# Designing a minibinder for an ABM domain-containing protein

The target is an ABM domain-containing protein from the SAR116 cluster.

Target sequence: MSSLDNSVIGINAILKPKDAGREWRNFVENLVLINKEKGYAFLYEIYELDGIVHLHQRFKDAVAYKKQFEFFSAEIAEEFYGFFEVQKIAVYGEVSKDIHKALAGINAKFFSTVARF

Starting binder sequence: LSEELYKALTPDEQQFYDGMEAIFDQLIEEARQRLAEASGDDLEEARATLQQTIKSQQRFRGWIARLVRNR

Modelled complex:
């Protein structure tokens, strides 16, 4: 783990649960465990306040994020969007052009890395 | 994805779909190359990887088709 690593890709998303009667909390707990086992992200956190959910992810580099994005889109996305409306997505760092194209299609905002550790 | 289903997507959804298909196409090509170069015990793993990647693309396409069908 480097003390300053500008190759890291960050994803911060703001989510709204679609249905108060659904068990989105059980879903996200399982989602965190699945992502821990996959190991693409070195940070995968979910927080909630008053029905607004924050999801934070960090990846060693764009290659790791590409693997995560493929896995999510093929295996997780349908159920995820069944639980959540995505209100905002911020993307930190330089993702591949094909990833950028896909994320722009879901209205992500892209930020260049200035500094981090 | 059929031409009819693709036309049913919004422009933003088409952009998302196109980006994802490019990702799957690249991963499948890499898996095909690995399989073409594999021998011995690596052959089974290479074949399995190719099959899984094709299956992932098919699952993604299925999700997109259901997205259109359910609106």
């Amino acid at each position: 783990m480097s003390s300053l690593d500008n190759s890291v890709i960050g994803i911060n998303a703001i989510l709204k649960p679609k249905d108060a009667g659904r068990e989105w909390r059980n879903f996200v707990e399982n989602l965190v465990l699945i992502n821990k086992e996959k190991g693409y992200a070195f940070l995968y956190e979910i927080y909630e306040l008053d029905g607004i959910v924050h999801l934070h992810q960090r990846f060693k580099d764009a290659v790791a994020y590409k693997k995560q994005f493929e896995f999510f889109s093929a295996e997780i996305a349908e159920e995820f969007y069944g639980f959540f409306e995505v209100q905002k997505i911020a993307v930190y760092g330089e993702v591949s052009k094909d990833i950028h194209k896909a994320l722009a299609g879901i209205n992500a905002k892209f930020f260049s890395t200035v500094a981090r550790f | 994805l059929s031409e009819e289903l693709y036309k049913a997507l919004t422009p933003d959804e088409q952009q998302f779909y196109d980006g994802m298909e490019a990702i799957f196409d690249q991963l499948i090509e890499e898996a095909r190359q690995r399989l073409a170069e594999a021998s011995g015990d690596d052959l089974e793993e290479a074949r399995a990887t190719l099959q899984q990647t094709i299956k992932s693309q098919q699952r993604f396409r299925g999700w997109i088709a259901r997205l259109v069908r359910n609106r």

All structures here are computer models, and every effect on binding is an estimate that has not been checked by experiment.

## Around the target's G105 and E70

Would D12L hurt how this binder sticks to the target? No, it likely has no real effect. In the parent sequence, meaning the best design so far, D12 sits in helix 2 and rests against the target's G105. Leucine only grazes the target's A104, G105 and N107, so its extra hydrophobic surface seems to find little to cover. D12 stays.

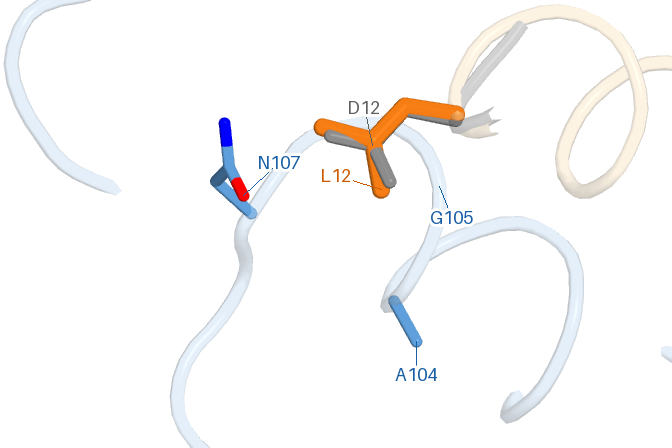
D12L beside the target's A104, G105 and N107, with the old side chain in gray, the new one in orange and target residues in blue. The close-ups each come from a single predicted structure, whose polar contacts are dashed; a bond that most other predictions lack is treated as absent in the text.

What would you expect from F16L, one turn further along helix 2? Expect much weaker binding. The binder's F16 lies against the target's A102, G105 and I106, and with leucine the model finds no convincing way to dock the binder. Alanine and glycine leave a shallow surface on a helix, which a broad ring plausibly covers better than a shorter, branched side chain. The parent sequence keeps F16.

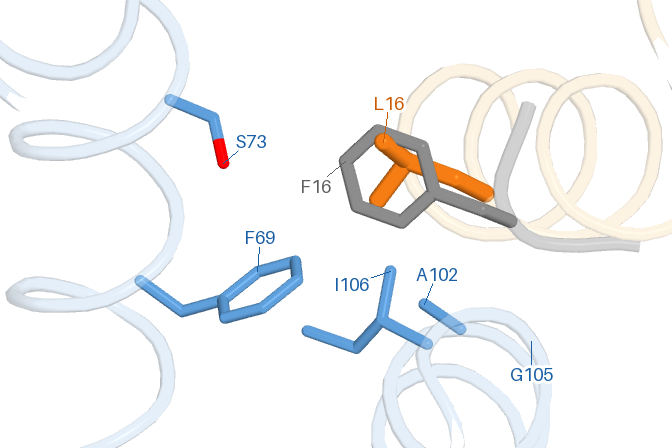
F16L with the target's F69, S73, A102, G105 and I106.

Does the S56A variant show enhanced affinity over the parent sequence? No, its predicted affinity is greatly diminished. S56, on the binder's helix 3, hydrogen bonds to the target's E70. Alanine lacks the hydroxyl, and the variant has no reliable placement on the target. This suggests that E70 needs a polar partner when the binder closes over it, and the substitution is dropped.

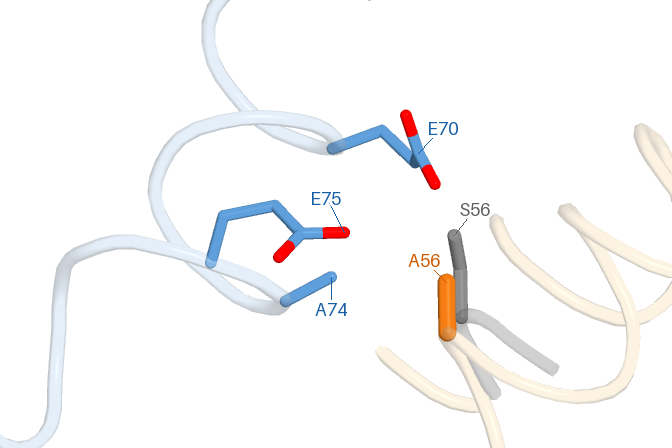
S56A near the target's E70, A74 and E75.

Would Q15E, back on helix 2, hurt the binder's hold? Yes, it's predicted to hurt badly. Q15 fits against the target's K101, A104 and G105 and hydrogen bonds to the backbone of K101, while the glutamate variant has no well-defined bound position. Glutamate has nearly the same shape, but it is charged and cannot donate a hydrogen bond to a backbone carbonyl, which may explain the loss. Q15 remains.

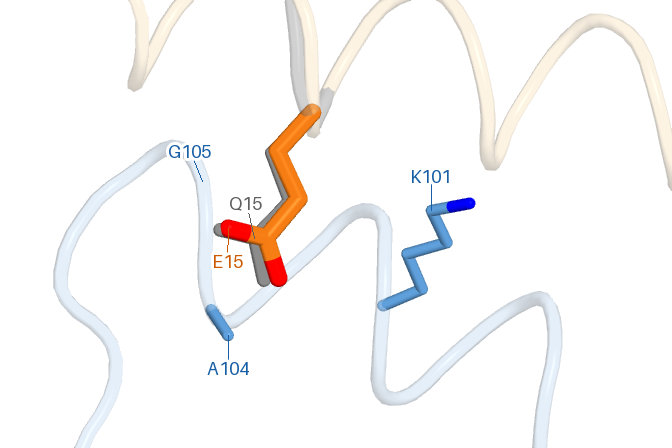
Q15E laid onto the parent's pose, beside the target's K101, A104 and G105.

What would you expect if the binder carried F16M? Expect far weaker binding, most likely. Methionine is hydrophobic and flexible, yet once it replaces the ring over the target's A102, G105 and I106, the modeled complex becomes uncertain. Together with the leucine result, this implies that the patch needs the size or flatness of phenylalanine as well as its greasiness, so F16 stays again.

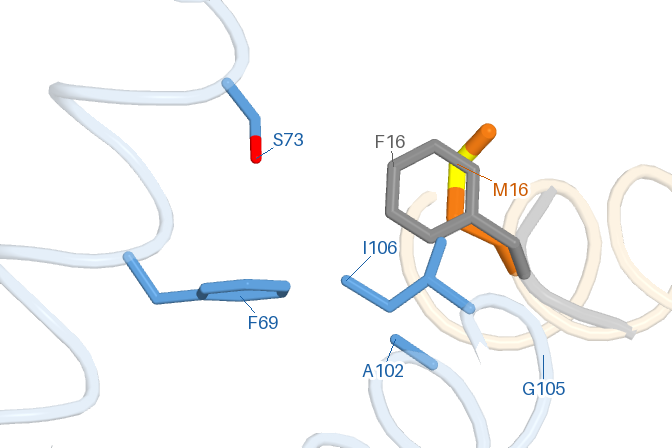
F16M laid onto the parent's pose, with the target's F69, S73, A102, G105 and I106.

## Helix 3 and the target's glutamates

Does R59K enhance affinity over the parent sequence? Yes, the prediction is for enhanced affinity. The binder's R59 leans on the target's E75 and forms a salt bridge with it, and lysine does both as well. Its slimmer tip may fit more comfortably, but the contacts alone don't explain the gain. K59 joins the parent sequence.

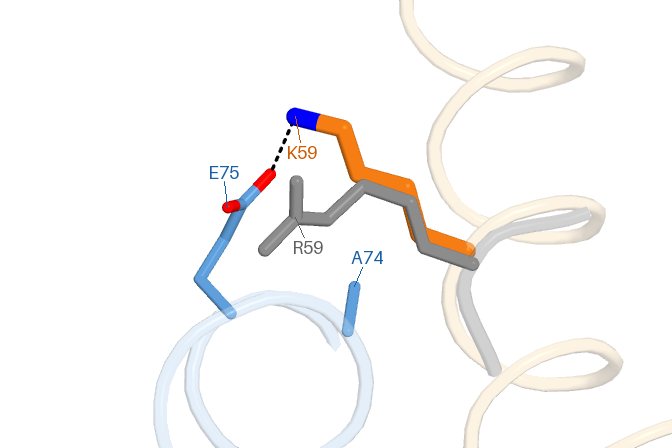
R59K next to the target's A74 and E75.

Would T53H hurt how the binder sticks? No, it should actually help a great deal. T53, on helix 3, has no lasting contact with the target, whereas histidine reaches the target's E70, lies against it and hydrogen bonds to it. Meanwhile the binder's S56 gives up its own hydrogen bond to E70 and simply rests against that residue. The longer histidine appears to take over as the polar partner while adding contact surface. H53 is carried forward with K59.

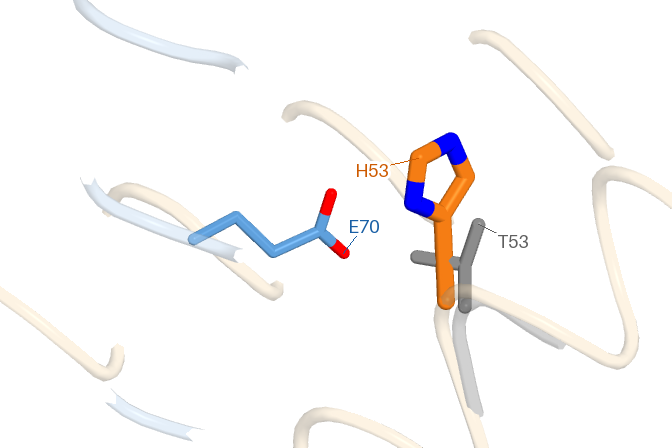
T53H and the target's E70.

## Across the middle of the interface

What would you expect if G19S on helix 2 and R66K on helix 3 were applied together? Expect much weaker binding. In the parent, G19 just brushes the target's D98, K101 and A102, and R66 forms a salt bridge with the target's E78. With both changed, the model cannot settle on a bound arrangement. Serine might crowd a close approach between helices, or lysine might pair less well with E78, but this variant cannot separate the two. Neither is kept.

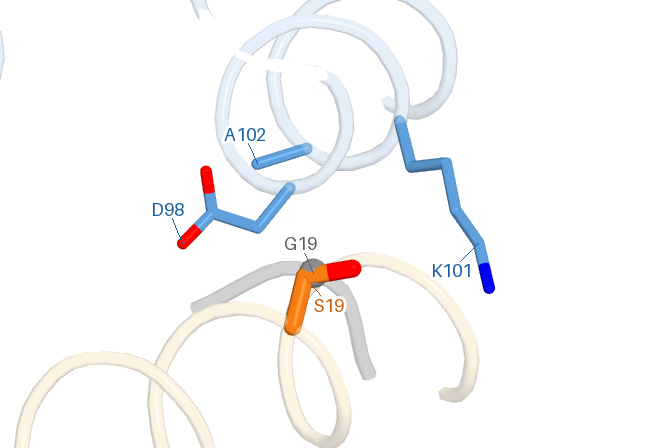
G19S facing the target's D98, K101 and A102.

Does the F60Q variant bind more tightly than the parent sequence? No, its computed affinity is sharply diminished. In this parent, F60 on helix 3 only skims the target's S73 and A74. Glutamine keeps a faint contact with S73, and the binder's S56 regains its hydrogen bond to the target's E70. Such small shifts don't account for so large a drop. Perhaps the ring supports the binder's own packing or shields its neighbors from water. F60 is retained.

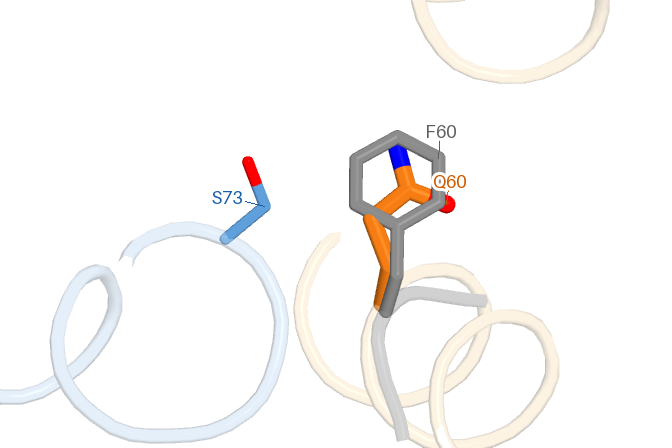
F60Q near the target's S73.

Would I23S weaken the binder's grip? Yes, it's predicted to weaken it severely. From helix 2, I23 nestles among the target's K66, F69, D98 and I99, and the serine variant cannot be placed with any confidence. A small polar side chain would probably leave a gap beside the hydrophobic F69 and I99. The parent sequence keeps I23.

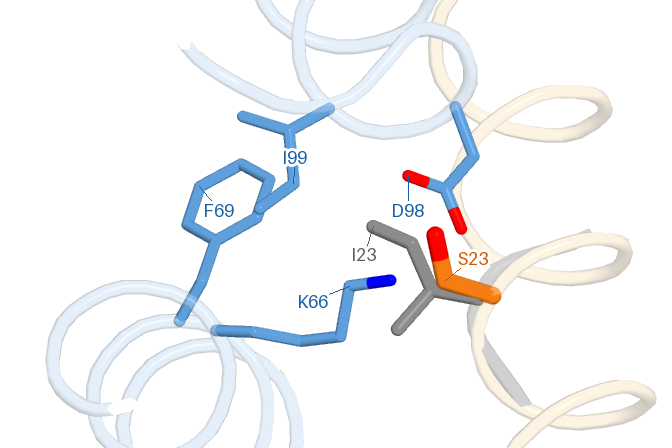
I23S laid onto the parent's pose, among the target's K66, F69, D98 and I99.

What would you expect if S56F were tested against the target? Expect far weaker binding, probably. The binder's S56 now sits against the target's E70, and phenylalanine there leaves no dependable model of the complex. One possible reason is that it brings a wholly nonpolar ring close to the target's E70 and E75, with nothing to offer their charged ends. The substitution is set aside.

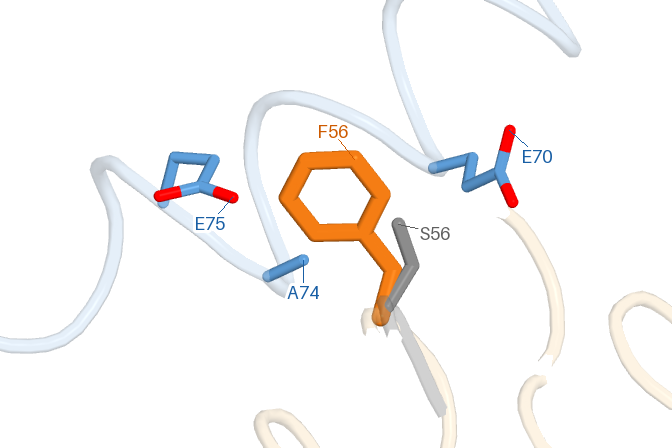
S56F laid onto the parent's pose, near the target's E70, A74 and E75.

## The start of helix 2 and the face of helix 3

Does the E13P variant show higher affinity than the parent sequence? No, it is predicted to be much lower. E13, early in the binder's helix 2, has only a glancing contact with the target's G105. Proline makes no consistent contact, although the binder's T10 now meets the target's I106. The contacts offer no clear explanation, but proline restricts the backbone and might shift how this helix begins. E13 stays.

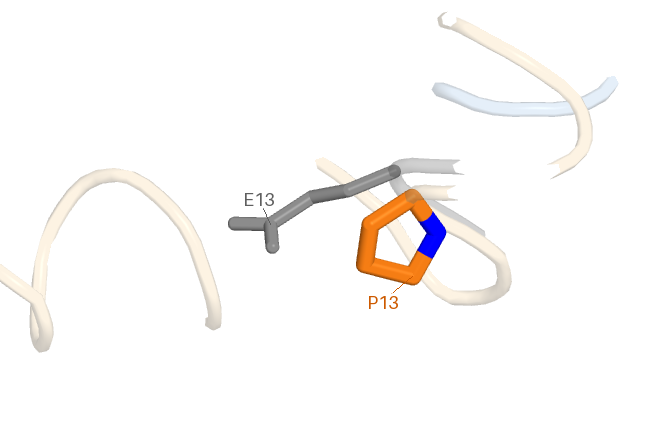
E13P on the binder, with no target residue close enough to be drawn.

Would D12N and S56Y together hurt how the binder sticks? No, they should help. N12 lightly touches the target's G105 and N107, just as D12 does in the parent. At position 56, serine meets only the target's E70, while tyrosine spreads across E70, F71, A74 and E75, and the binder's F60 also settles against the target's S73.

The wider contact makes tyrosine a tempting explanation, and its hydroxyl could suit these acidic surroundings where phenylalanine does not. Neither substitution is tested alone, though, so the gain belongs to the pair. Both enter the parent sequence.

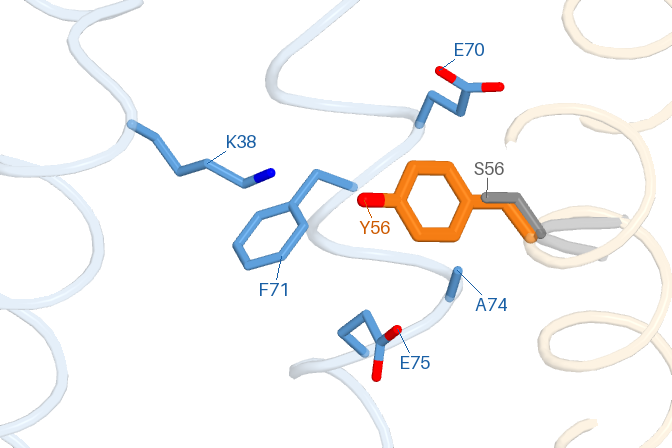
S56Y with the target's K38, E70, F71, A74 and E75.

What would you expect from W63Y, further along helix 3? Expect weaker binding, most likely. The binder's W63 spans the target's A77, E78 and Y81, but tyrosine holds on to E78 alone. The smaller ring apparently cannot cover the nonpolar surface of A77 and Y81 as tryptophan does, so W63 remains.

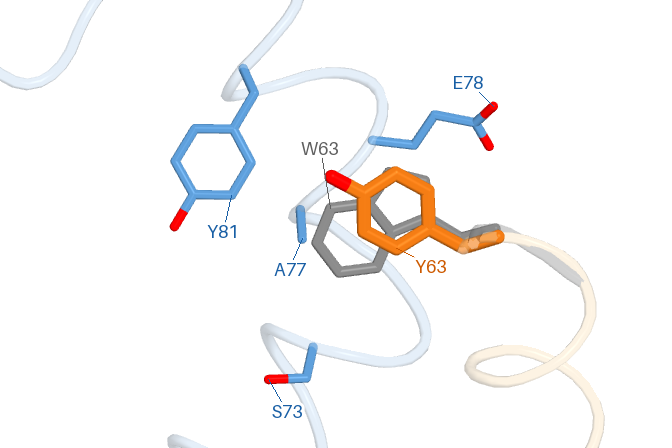
W63Y beside the target's S73, A77, E78 and Y81.

## Around the target's lysines

Does D18Q enhance affinity over the parent sequence? No, the predicted affinity is comparable. D18 on helix 2 hardly reaches the target's K101, while glutamine lies against it and adds a hydrogen bond. That bond may be worth little in competition with water, or it may only offset the lost attraction between opposite charges. The parent sequence keeps D18.

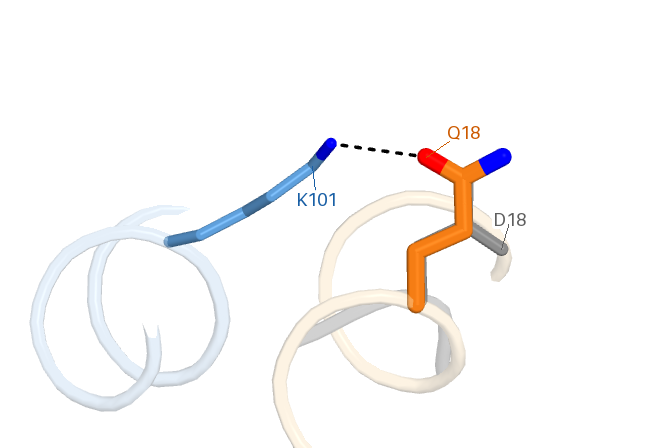
D18Q next to the target's K101.

Would Q26M on helix 2, combined with F60L on helix 3, hurt binding? Yes, it's predicted to hurt a lot. Methionine still touches the target's K66 but cannot reproduce the hydrogen bond that Q26 makes to it. Leucine loses the contact that F60 has with the target's S73, and elsewhere the binder's Q15 loses its hydrogen bond to the backbone of the target's K101. That distant change hints that the binder sits differently, though either substitution could be responsible. Neither is adopted.

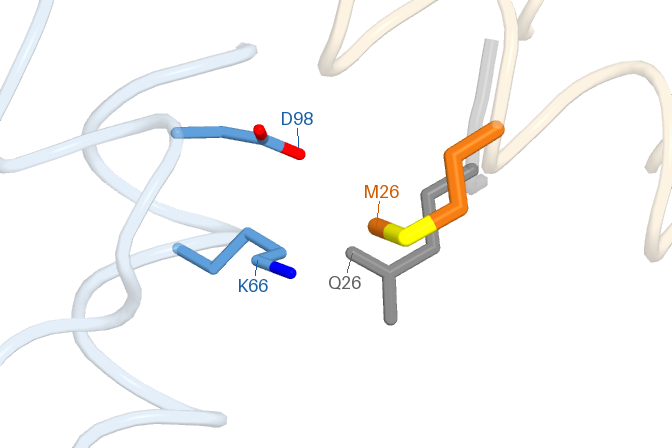
Q26M near the target's K66 and D98.

## The whole interface

The best design overall carries D12N, T53H, S56Y and R59K. It is predicted to bind far better than the starting design, and its interface is modeled with confidence.

Final binder sequence: LSEELYKALTPNEQQFYDGMEAIFDQLIEEARQRLAEASGDDLEEARATLQQHIKYQQKFRGWIARLVRNR

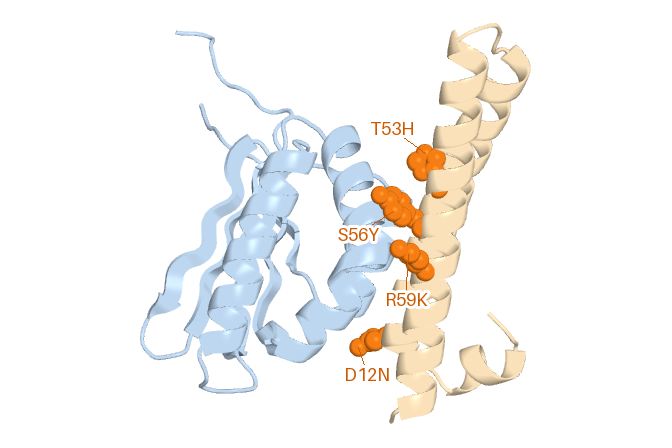
The final complex, with the target in pale blue, the binder in pale orange and the side chains that differ from the start as orange spheres.

On the binder's helix 2, the predictions favor a hydrophobic strip with a polar anchor at each end. Position 16 needs an aromatic ring over the target's A102, G105 and I106, and position 23 a substantial nonpolar side chain against the target's F69 and I99. The binder's M20, F24 and L27 fill out the strip, although no variant tests them. The anchors are the neutral amides of Q15 and Q26, which hydrogen bond to the target's K101 backbone and K66, respectively.

On helix 3, the predictions favor partners for the target's glutamates: histidine at 53 for E70, lysine at 59 for E75 and arginine at 66 for E78. Aromatic side chains lie between them, with tyrosine at 56 (favored in combination with N12), phenylalanine at 60 and tryptophan at 63, which reaches the target's A77 and Y81.

The models argue against shrinking the binder's F16, I23 or W63, replacing the ring at 60, putting a negative charge at 15 or a proline at 13, and placing alanine or phenylalanine at 56, where both tolerated residues carry a hydroxyl. The pairs G19S with R66K and Q26M with F60L are also disfavored, while binder positions 12 and 18 appear to leave more room for choice.